The target is the RNA polymerase sigma-70 factor, ECF subfamily, from Paracoccaceae.

Target sequence: MFSERHHDWLRGFRRPLFGYACALTTDTASAEDLYHDALVRAMAARSVPVEQISFRVWMFRILRNLWIDGLRARQRQDALLDEETGVDCDARGLTGGEERVVNQLAVRQAFMLLSKPHRDVLALVDIAGFSYDEAATLLNVPRGTVMSRVSRARSALACRLAEGPVVALPLRRGRAQ

Starting binder sequence: MSWRERLKKLSPEQQRAVLRYRRELLREAASIGSSADPRKRLRLMWLDFFVDRVVRRRFFPRR

Structure prediction before any mutation:
């Protein structure tokens, strides 16, 4: 069961854990559900790792496994989430800080255009802050495979960022043809 | 089955811990924005976190 030490460790990485859920999903509601599902499953576990690094890897692995299970469930159901239509860059609800918010949303949009394996590895290393060794353990691949995947994923993101800001957002709504 | 239904199967102590983590997440989101909508606040928190971690530090270093 969780000790006080486990709760202290979890409080230390809860933001990266939620960030990982956000990187794997298409909307905040799904990320929220994935995050809380992972917490509930972790609380139900009979056996909890006793070392800090093992506990963090274990917690992220629970979340990732729930995400994989969710992908399989969605493939069997022909359901589209209405909340997934929203990219917040849709001028609706923008006030004052439009240029800054648009750039941030364009970056997130570029990230969401990456392949699932690229999003996964960037989210572990660049968002969650895992070392290559830790990510390799979590993904069950060699360290060198993590390094090469991160390199390719970073290049893919940089490429999409160079392309996307000029083309991706129709800021002149209603006049585009 | 929703995580809320799974939550009910935990002990009362475990349920309180999960709900405390949820409350802490929402509190962090509130410190970022002034929106009354909890989901919009979480989205703004994630965008700010993402920009800081991935964009500003990895692709556009500050100095």
């Amino acid at each position: 069961m969780f000790s006080e030490r486990h709760h202290d460790w979890l409080r230390g990485f809860r933001r990266p854990l939620f960030g990982y859920a956000c990187a794997l999903t298409t909307d905040t509601a799904s990320a929220e559900d994935l995050y809380h599902d992972a917490l509930v499953r972790a609380m139900a576990a009979r056996s909890v790792p006793v070392e800090q690094i093992s506990f963090r890897v274990w917690m992220f692995r629970i979340l990732r496994n729930l995400w994989i299970d969710g992908l399989r469930a969605r493939q069997r159901q022909d359901a589209l989430l209405d909340e997934e239509t929203g990219v917040d860059c849709d001028a609706r609800g923008l006030t004052g800080g439009e240029e800054r918010v648009v750039n941030q949303l364009a970056v997130r949009q570029a990230f969401m255009l990456l392949s699932k394996p690229h999003r996964d590895v960037l989210a572990l290393v660049d968002i969650a802050g895992f070392s290559y060794d830790e990510a390799a353990t979590l993904l069950n691949v060699p360290r060198g495979t993590v390094m090469s995947r991160v390199s390719r994923a970073r290049s893919a993101l940089a490429c999409r960022l160079a392309e996307g800001p000029v083309v991706a957002l129709p800021l002149r709504r209603g006049r585009a043809q | 089955m929703s995580w809320r239904e799974r939550l009910k199967k935990l002990s009362p102590e475990q349920q309180r811990a999960v709900l405390r983590y949820r409350r802490e997440l929402l509190r962090e989101a509130a410190s970022i924005g002034s929106s009354a909508d909890p989901r919009k606040r979480l989205r703004l928190m994630w965008l700010d976190f993402f920009v800081d971690r991935v964009v500003r530090r990895r692709f556009f270093p500050r100095r």

All structures and outcomes here are computed predictions, and none has been tested in the laboratory.

Trial 1 makes V18Y and W46I in the starting binder, the first baseline, and scores far below it. In the baseline, V18 in helix 2 rests on target V40, and W46 in helix 3 covers target G19, C22 and A23. The variant cannot be placed reliably, so its contacts are unknown. Tyrosine may crowd a valine-sized space, or isoleucine may be too small to cover the surface under the tryptophan ring.

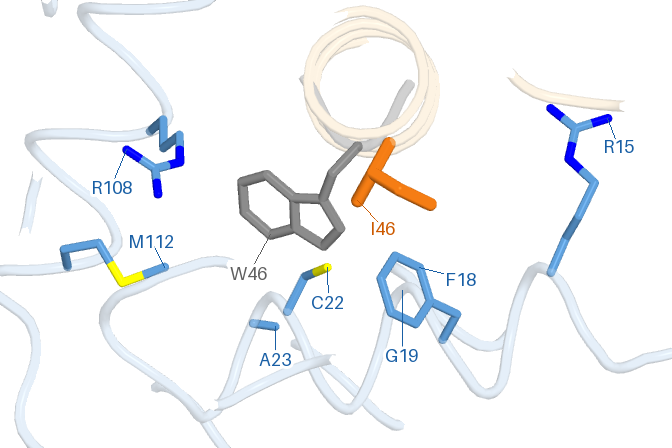
W46I near target G19, C22 and A23, with the old side chain in gray, the new one in orange and target residues in blue. These views use one predicted model apiece and draw its polar contacts as dashes; the discussion ignores those that don't recur across predictions.

Trial 2, Q14W with R56W, is predicted to diminish binding sharply. Binder Q14 lies against target M43 and hydrogen bonds to its backbone, while binder R56 sits near a like charge, target R100. Removing that repulsion might seem helpful, but with the two bulky rings no dependable binding geometry emerges.

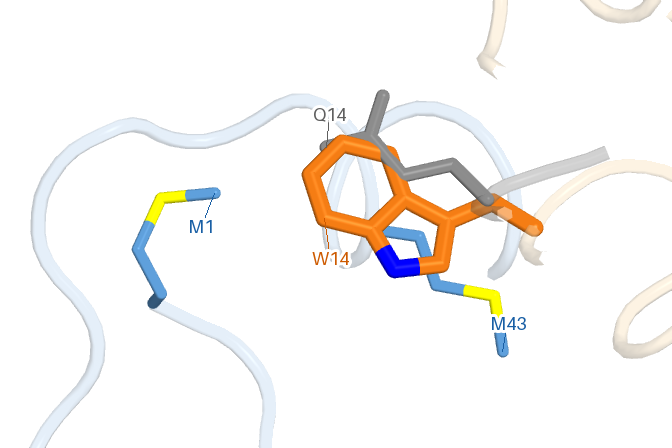
Q14W beside target M1 and M43.

Trial 3 pairs Y21V with E24W and scores far below the baseline. Binder Y21 hydrogen bonds to target H7 and fits against target L10, L39 and M43, whereas binder E24 only grazes target R11 and R14. The variant's placement is uncertain. Valine may underfill the hydrophobic patch, and tryptophan removes a negative charge near two arginines, so either could be responsible.

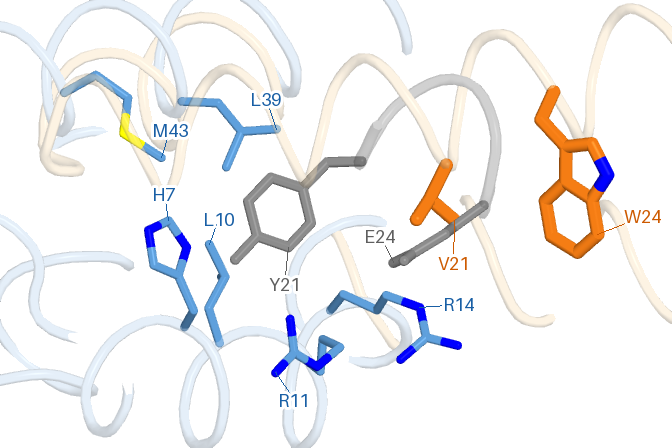
Y21V and E24W laid onto the earlier pose, near target H7, L10, R11, R14, L39 and M43.

With L7K and F60K, trial 4 scores about level with the baseline, and neither is kept. Binder L7 sits on target V40, which the lysine hardly reaches, and binder position 60 has no lasting contact in either form. Binder W3 now touches target V40, perhaps compensating, while binder R58 loses its salt bridge to target D126.

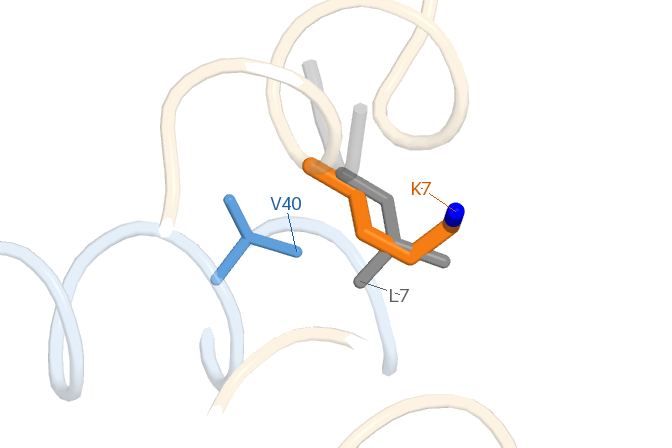
L7K next to target V40.

Trial 5 combines Q14W with F59D and is predicted to diminish binding. Binder W14 touches target F2, H7 and M43 but lacks glutamine's backbone hydrogen bond. At the end of helix 3, F59 lies against target R154, L157 and A158, and aspartate holds none of these contacts. Losing either the aromatic packing or the hydrogen bond could outweigh what the tryptophan adds.

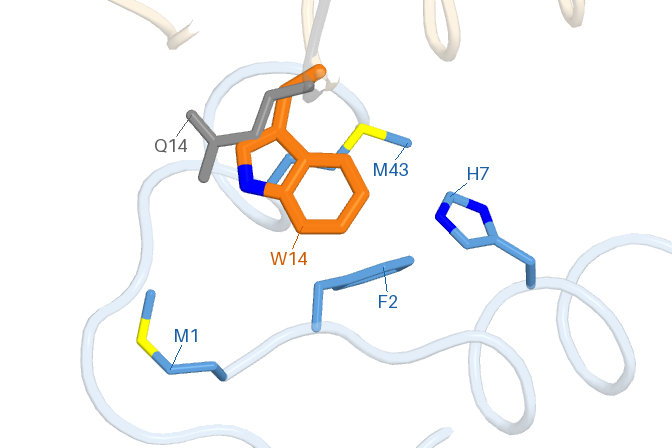
Q14W among target M1, F2, H7 and M43.

In trial 6, L10E and L25A together score far below the baseline. Binder L10, in a loop, covers target V40, M43 and A44, and binder L25 meets target F18 and Y35. No trustworthy pose results. Both substitutions plausibly weaken hydrophobic packing, one by putting a charge on a nonpolar surface and the other by cutting the side chain back to a methyl group.

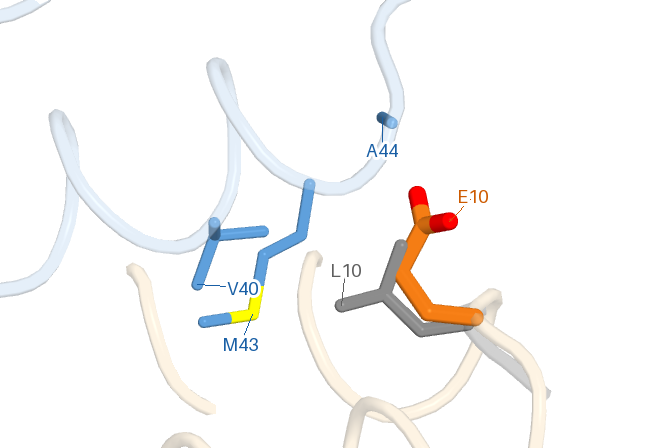
L10E by target V40, M43 and A44.

Trial 7 introduces A17L and Y21T, which score below the baseline. Binder L17 keeps alanine's contact with target M43 and adds target H7. Binder T21 retains the hydrogen bond to target H7 and touches target L39, but no longer reaches target L10 or M43. Binder R20 gains bonds to target E4 and H7, while binder W3 loses its hydrogen bond to target D33. Thinner packing at position 21 may cost more than the new contacts return.

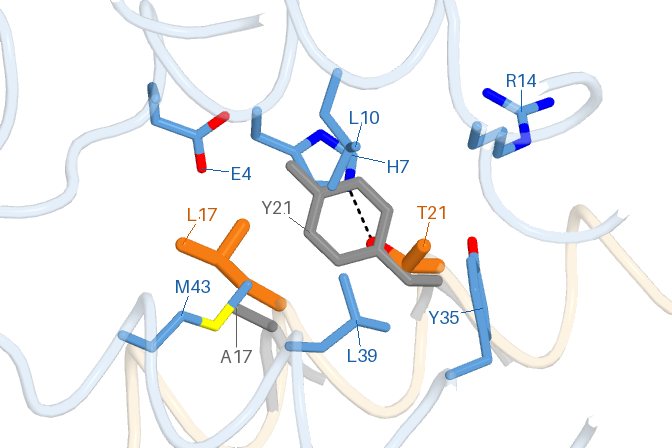
Y21T and A17L with target E4, H7, L10, L39 and M43.

Trial 8, E28D with L47D, is predicted to boost binding, and both substitutions enter the baseline. The shorter binder D28 preserves the salt bridge to target R14 and also touches target R15. Binder L47 lies against target L105 and R108; aspartate gives up the former and forms a salt bridge with the latter. Elsewhere, binder E24 settles against target R11, binder Y21 leaves target M43, and binder W3 loses its hydrogen bond. Short acids appear to suit these arginine-bearing surfaces, though the gain cannot be assigned to either alone.

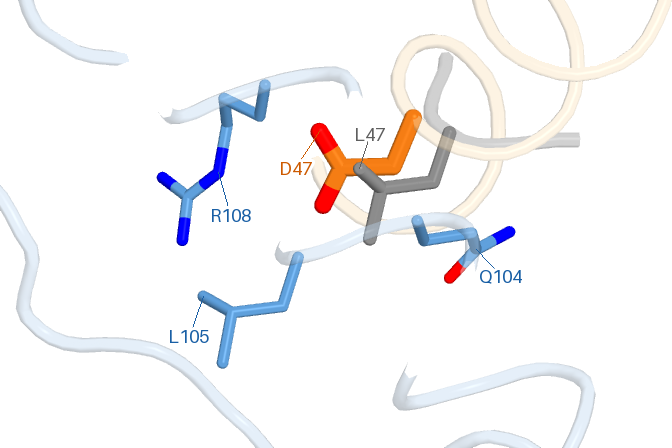
L47D near target Q104, L105 and R108.

Trial 9 tries E24D and K40R, leaving predicted binding essentially unchanged and the baseline in place. The acid at binder position 24 moves from target R11 to target R14, plausibly an even trade between arginines. Neither lysine nor arginine at binder position 40 engages the target consistently.

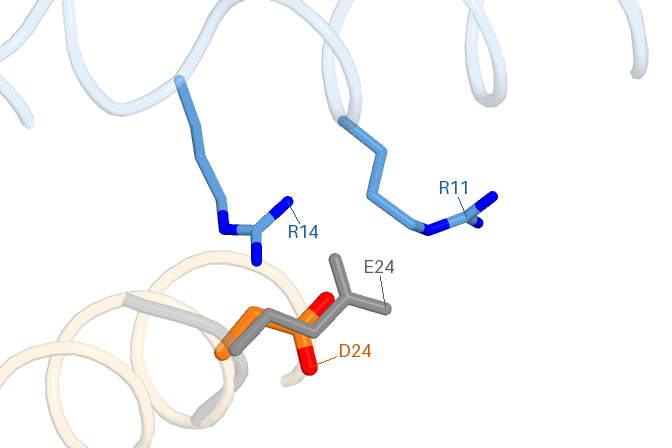
E24D with target R11 and R14.

L10Y and F49I, in trial 10, score on a par with the baseline and are not retained. Binder Y10 still covers target V40 and A44, though not M43. Binder I49 keeps target R15 and exchanges target P16 and I127 for G19. Target R15 also gains a contact with binder M45 and a salt bridge with binder D48 while losing binder D28, so the rearrangements may roughly cancel.

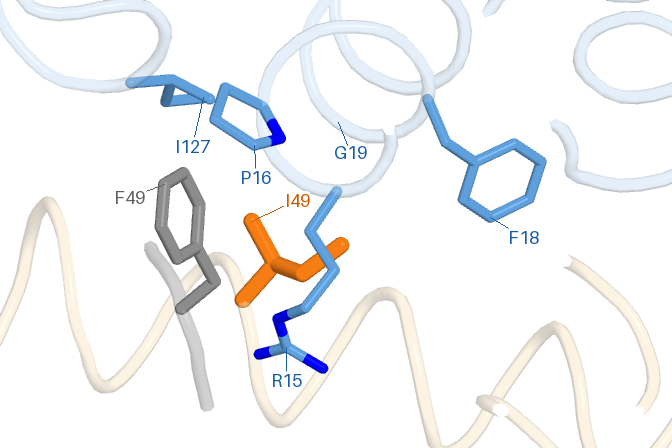
F49I among target R15, P16, G19 and I127.

Trial 11 makes I32V and D47Q and scores about the same as the baseline, which stands. Binder position 32 has no stable partner before or after. Binder Q47 still lies against target R108 without the salt bridge, suggesting that a neutral polar residue serves here and that the charge pair alone does not explain trial 8.

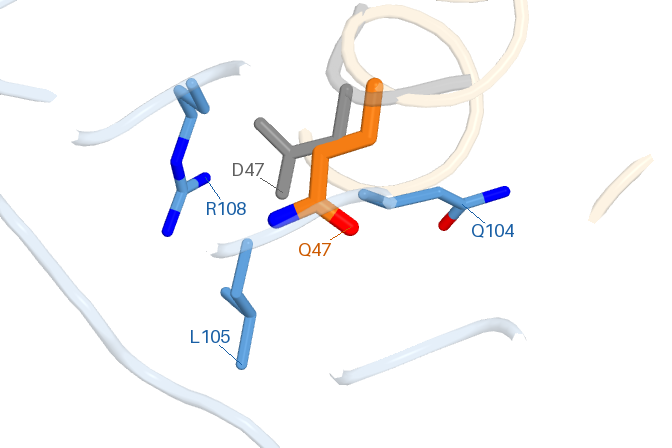
D47Q beside target Q104, L105 and R108.

Trial 12 brings in L25S and R57P and is predicted to diminish binding. Serine gives up binder L25's packing against target F18 and Y35, only brushing target R14 and Y35. Proline removes binder R57's salt bridge to target D126 and may disturb helix 3; binder R53 also loses its hydrogen bond to the backbone of target I127. Gains elsewhere, including binder A17 on target M43, apparently fail to compensate.

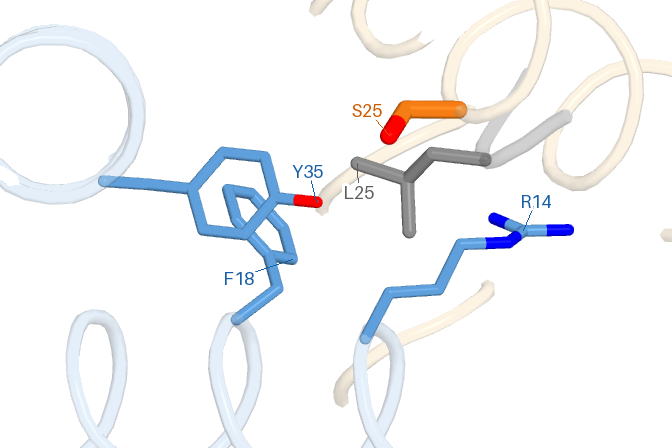
L25S near target R14, F18 and Y35.

In trial 13, F49G with P61R scores roughly even with the baseline and is not adopted. Glycine abandons binder F49's contacts with target R15, P16 and I127, and binder position 61 finds no regular partner. The binder shifts, gaining a hydrogen bond from its R43 to the backbone of target C22 and losing the one from its R53 to target I127. The ring at position 49 seems dispensable, perhaps because the interface can readjust.

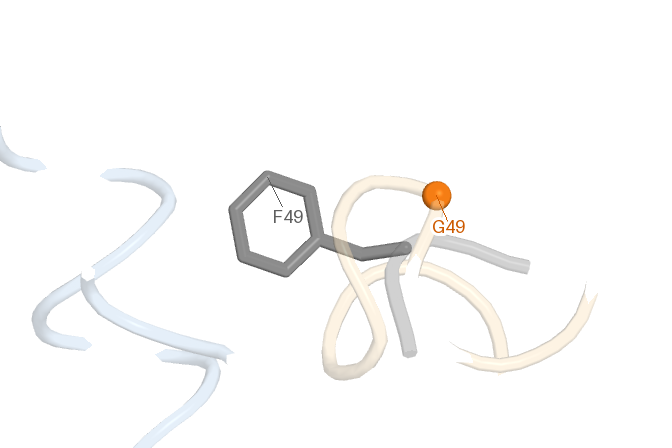
F49G with the old binder laid onto the new pose and no target residue near enough to draw.

The substitutions of trial 14, L7F and F50W, score below the baseline. Binder F7 touches target V40 as leucine does, and binder W50 keeps target V107 and I127 while adding F111. The contacts do not explain the decline, although the larger rings might fit less comfortably.

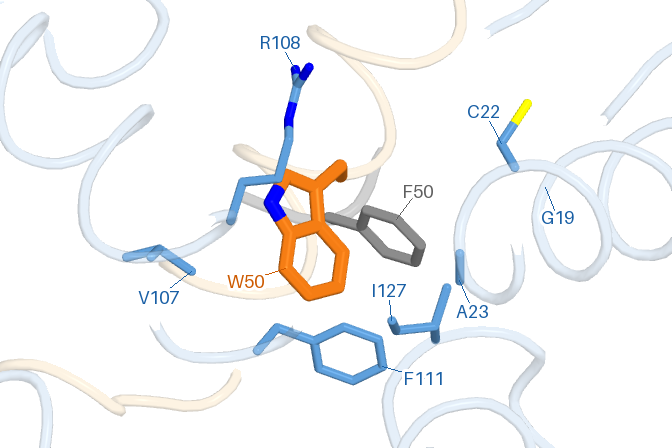
F50W with target V107, F111 and I127.

Trial 15 couples L7E to R43Y and is predicted to diminish binding. Binder R43 sits near the like charge of target R108, and tyrosine replaces that repulsion with packing and a hydrogen bond. Binder E7 stays on target V40. A carboxylate against this nonpolar residue is a possible cost, one that the lysine of trial 4 may avoid by lying mostly clear, but the two substitutions are not tested separately.

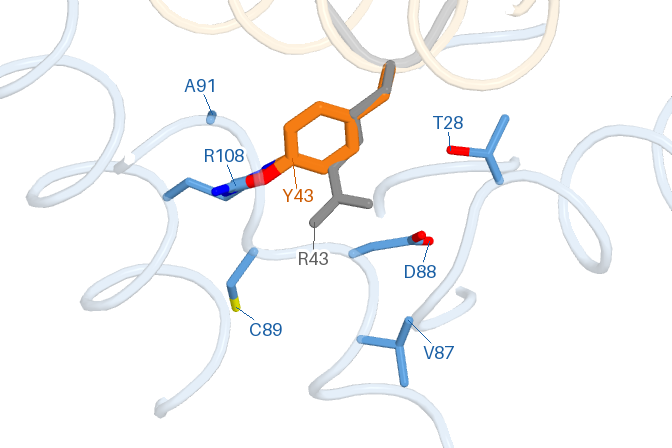
R43Y near target T28, D88 and R108.

With R22T and L42K, trial 16 scores far below the baseline. Binder T22 hydrogen bonds to target H36 but lacks arginine's salt bridge to target E32. Binder K42 forms its own bridge to that glutamate while surrendering leucine's contacts with target F18 and T28. Binder R39 also loses its hold on target T28, A29 and E32. The new charge pair seems a poor exchange for the hydrophobic packing and existing bridges.

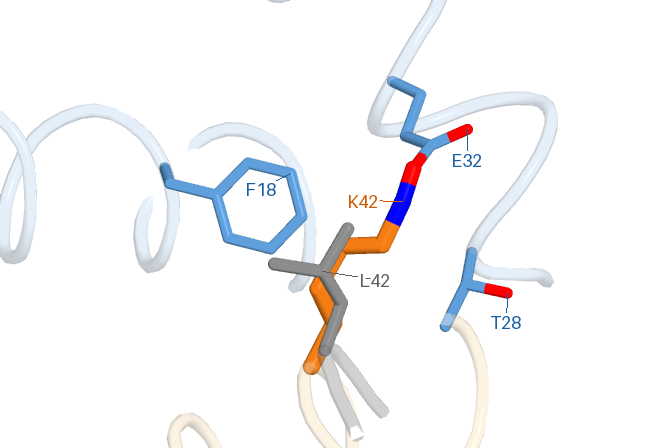
L42K beside target F18, T28 and E32.

Trial 17, Y21L with F49I, is predicted to boost binding greatly and becomes the baseline. Binder L21 drops tyrosine's hydrogen bond to target H7 and its contact with target R11, and nestles against target H7, L10 and L39. Binder R20 now bonds to target H7 and forms a salt bridge with target E4, and binder A17 meets target M43. Binder I49 again trades target P16 and I127 for G19 while keeping R15.

F49I makes little difference alongside L10Y in trial 10, which points toward Y21L without isolating it. Leucine may fill the patch better than valine or threonine while letting helix 2 sit more snugly than tyrosine does. The bonds from binder R20 also appear in trial 7, so they are unlikely to be the whole explanation.

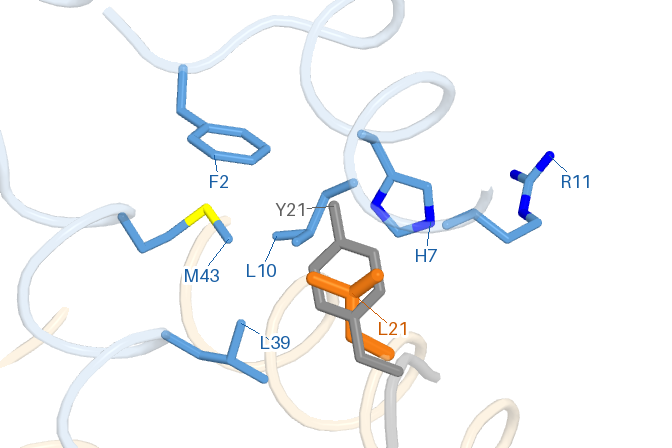
Y21L among target H7, L10, R11, L39 and M43.

Trial 18 applies R16E and R43D with no appreciable change in predicted binding, so the baseline holds. Binder position 16 has no persistent contact either way. Binder D43 stays against target T28 and adds a hydrogen bond to it. That gain may be offset as binder D28 leaves target R15 and binder R58 loses its salt bridge to target D126.

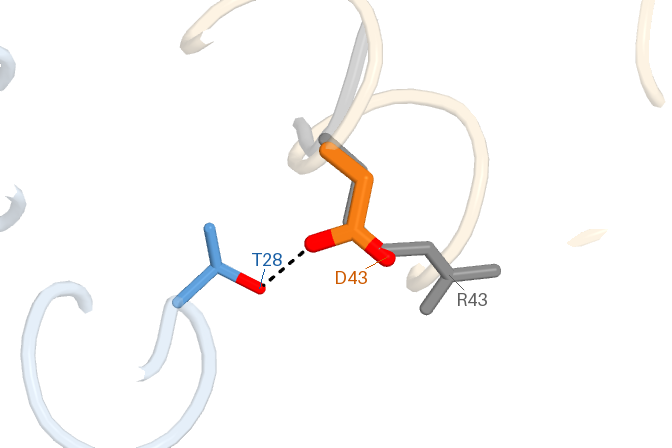
R43D next to target T28.

The best design is that of trial 17, carrying Y21L, E28D, L47D and F49I. It scores far above the starting binder, and its interface is predicted with confidence.

Final binder sequence: MSWRERLKKLSPEQQRAVLRLRRELLRDAASIGSSADPRKRLRLMWDDIFVDRVVRRRFFPRR

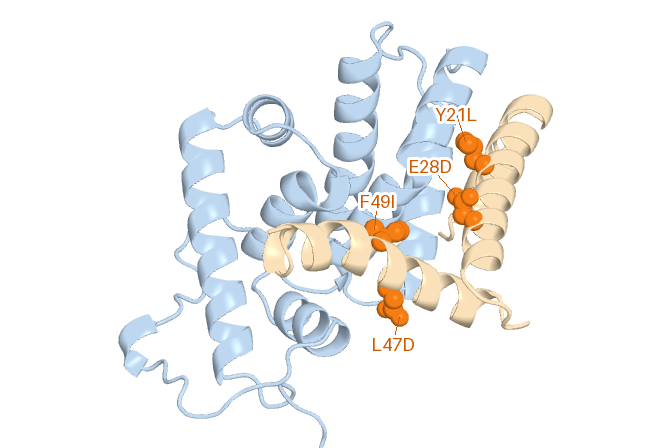
The whole final complex, with the target in pale blue, the binder in pale orange and side chains that differ from the start as orange spheres.

The predictions favor a binder that covers this target's nonpolar patches with closely fitting hydrophobic side chains. Binder L21 suits target H7, L10 and L39; binder L7, L10 and V18 surround target V40; and binder L25, L42 and M45 gather on target F18. Along helix 3, W46 covers target G19, C22 and A23, F50 meets target V107 and F111, and F59 reaches target L157 and L161. Around these patches, the favored design matches charges, setting binder E24, D28 and D47 against target R11, R14 and R108, and binder R20 and R22 against target E4 and E32. Glutamine also appears to serve at binder position 47, and positions 43 and 49 seem tolerant.

Because every trial pairs two substitutions, the cautions for single positions are inferences. The predictions disfavor small residues at binder positions 21, 25 and 46, charges in place of L10, L42 or F59, proline within helix 3, and extra bulk at positions 14, 18 and 50. Overall, they favor keeping the hydrophobic packing intact and adding polar contacts where that packing is not put at risk.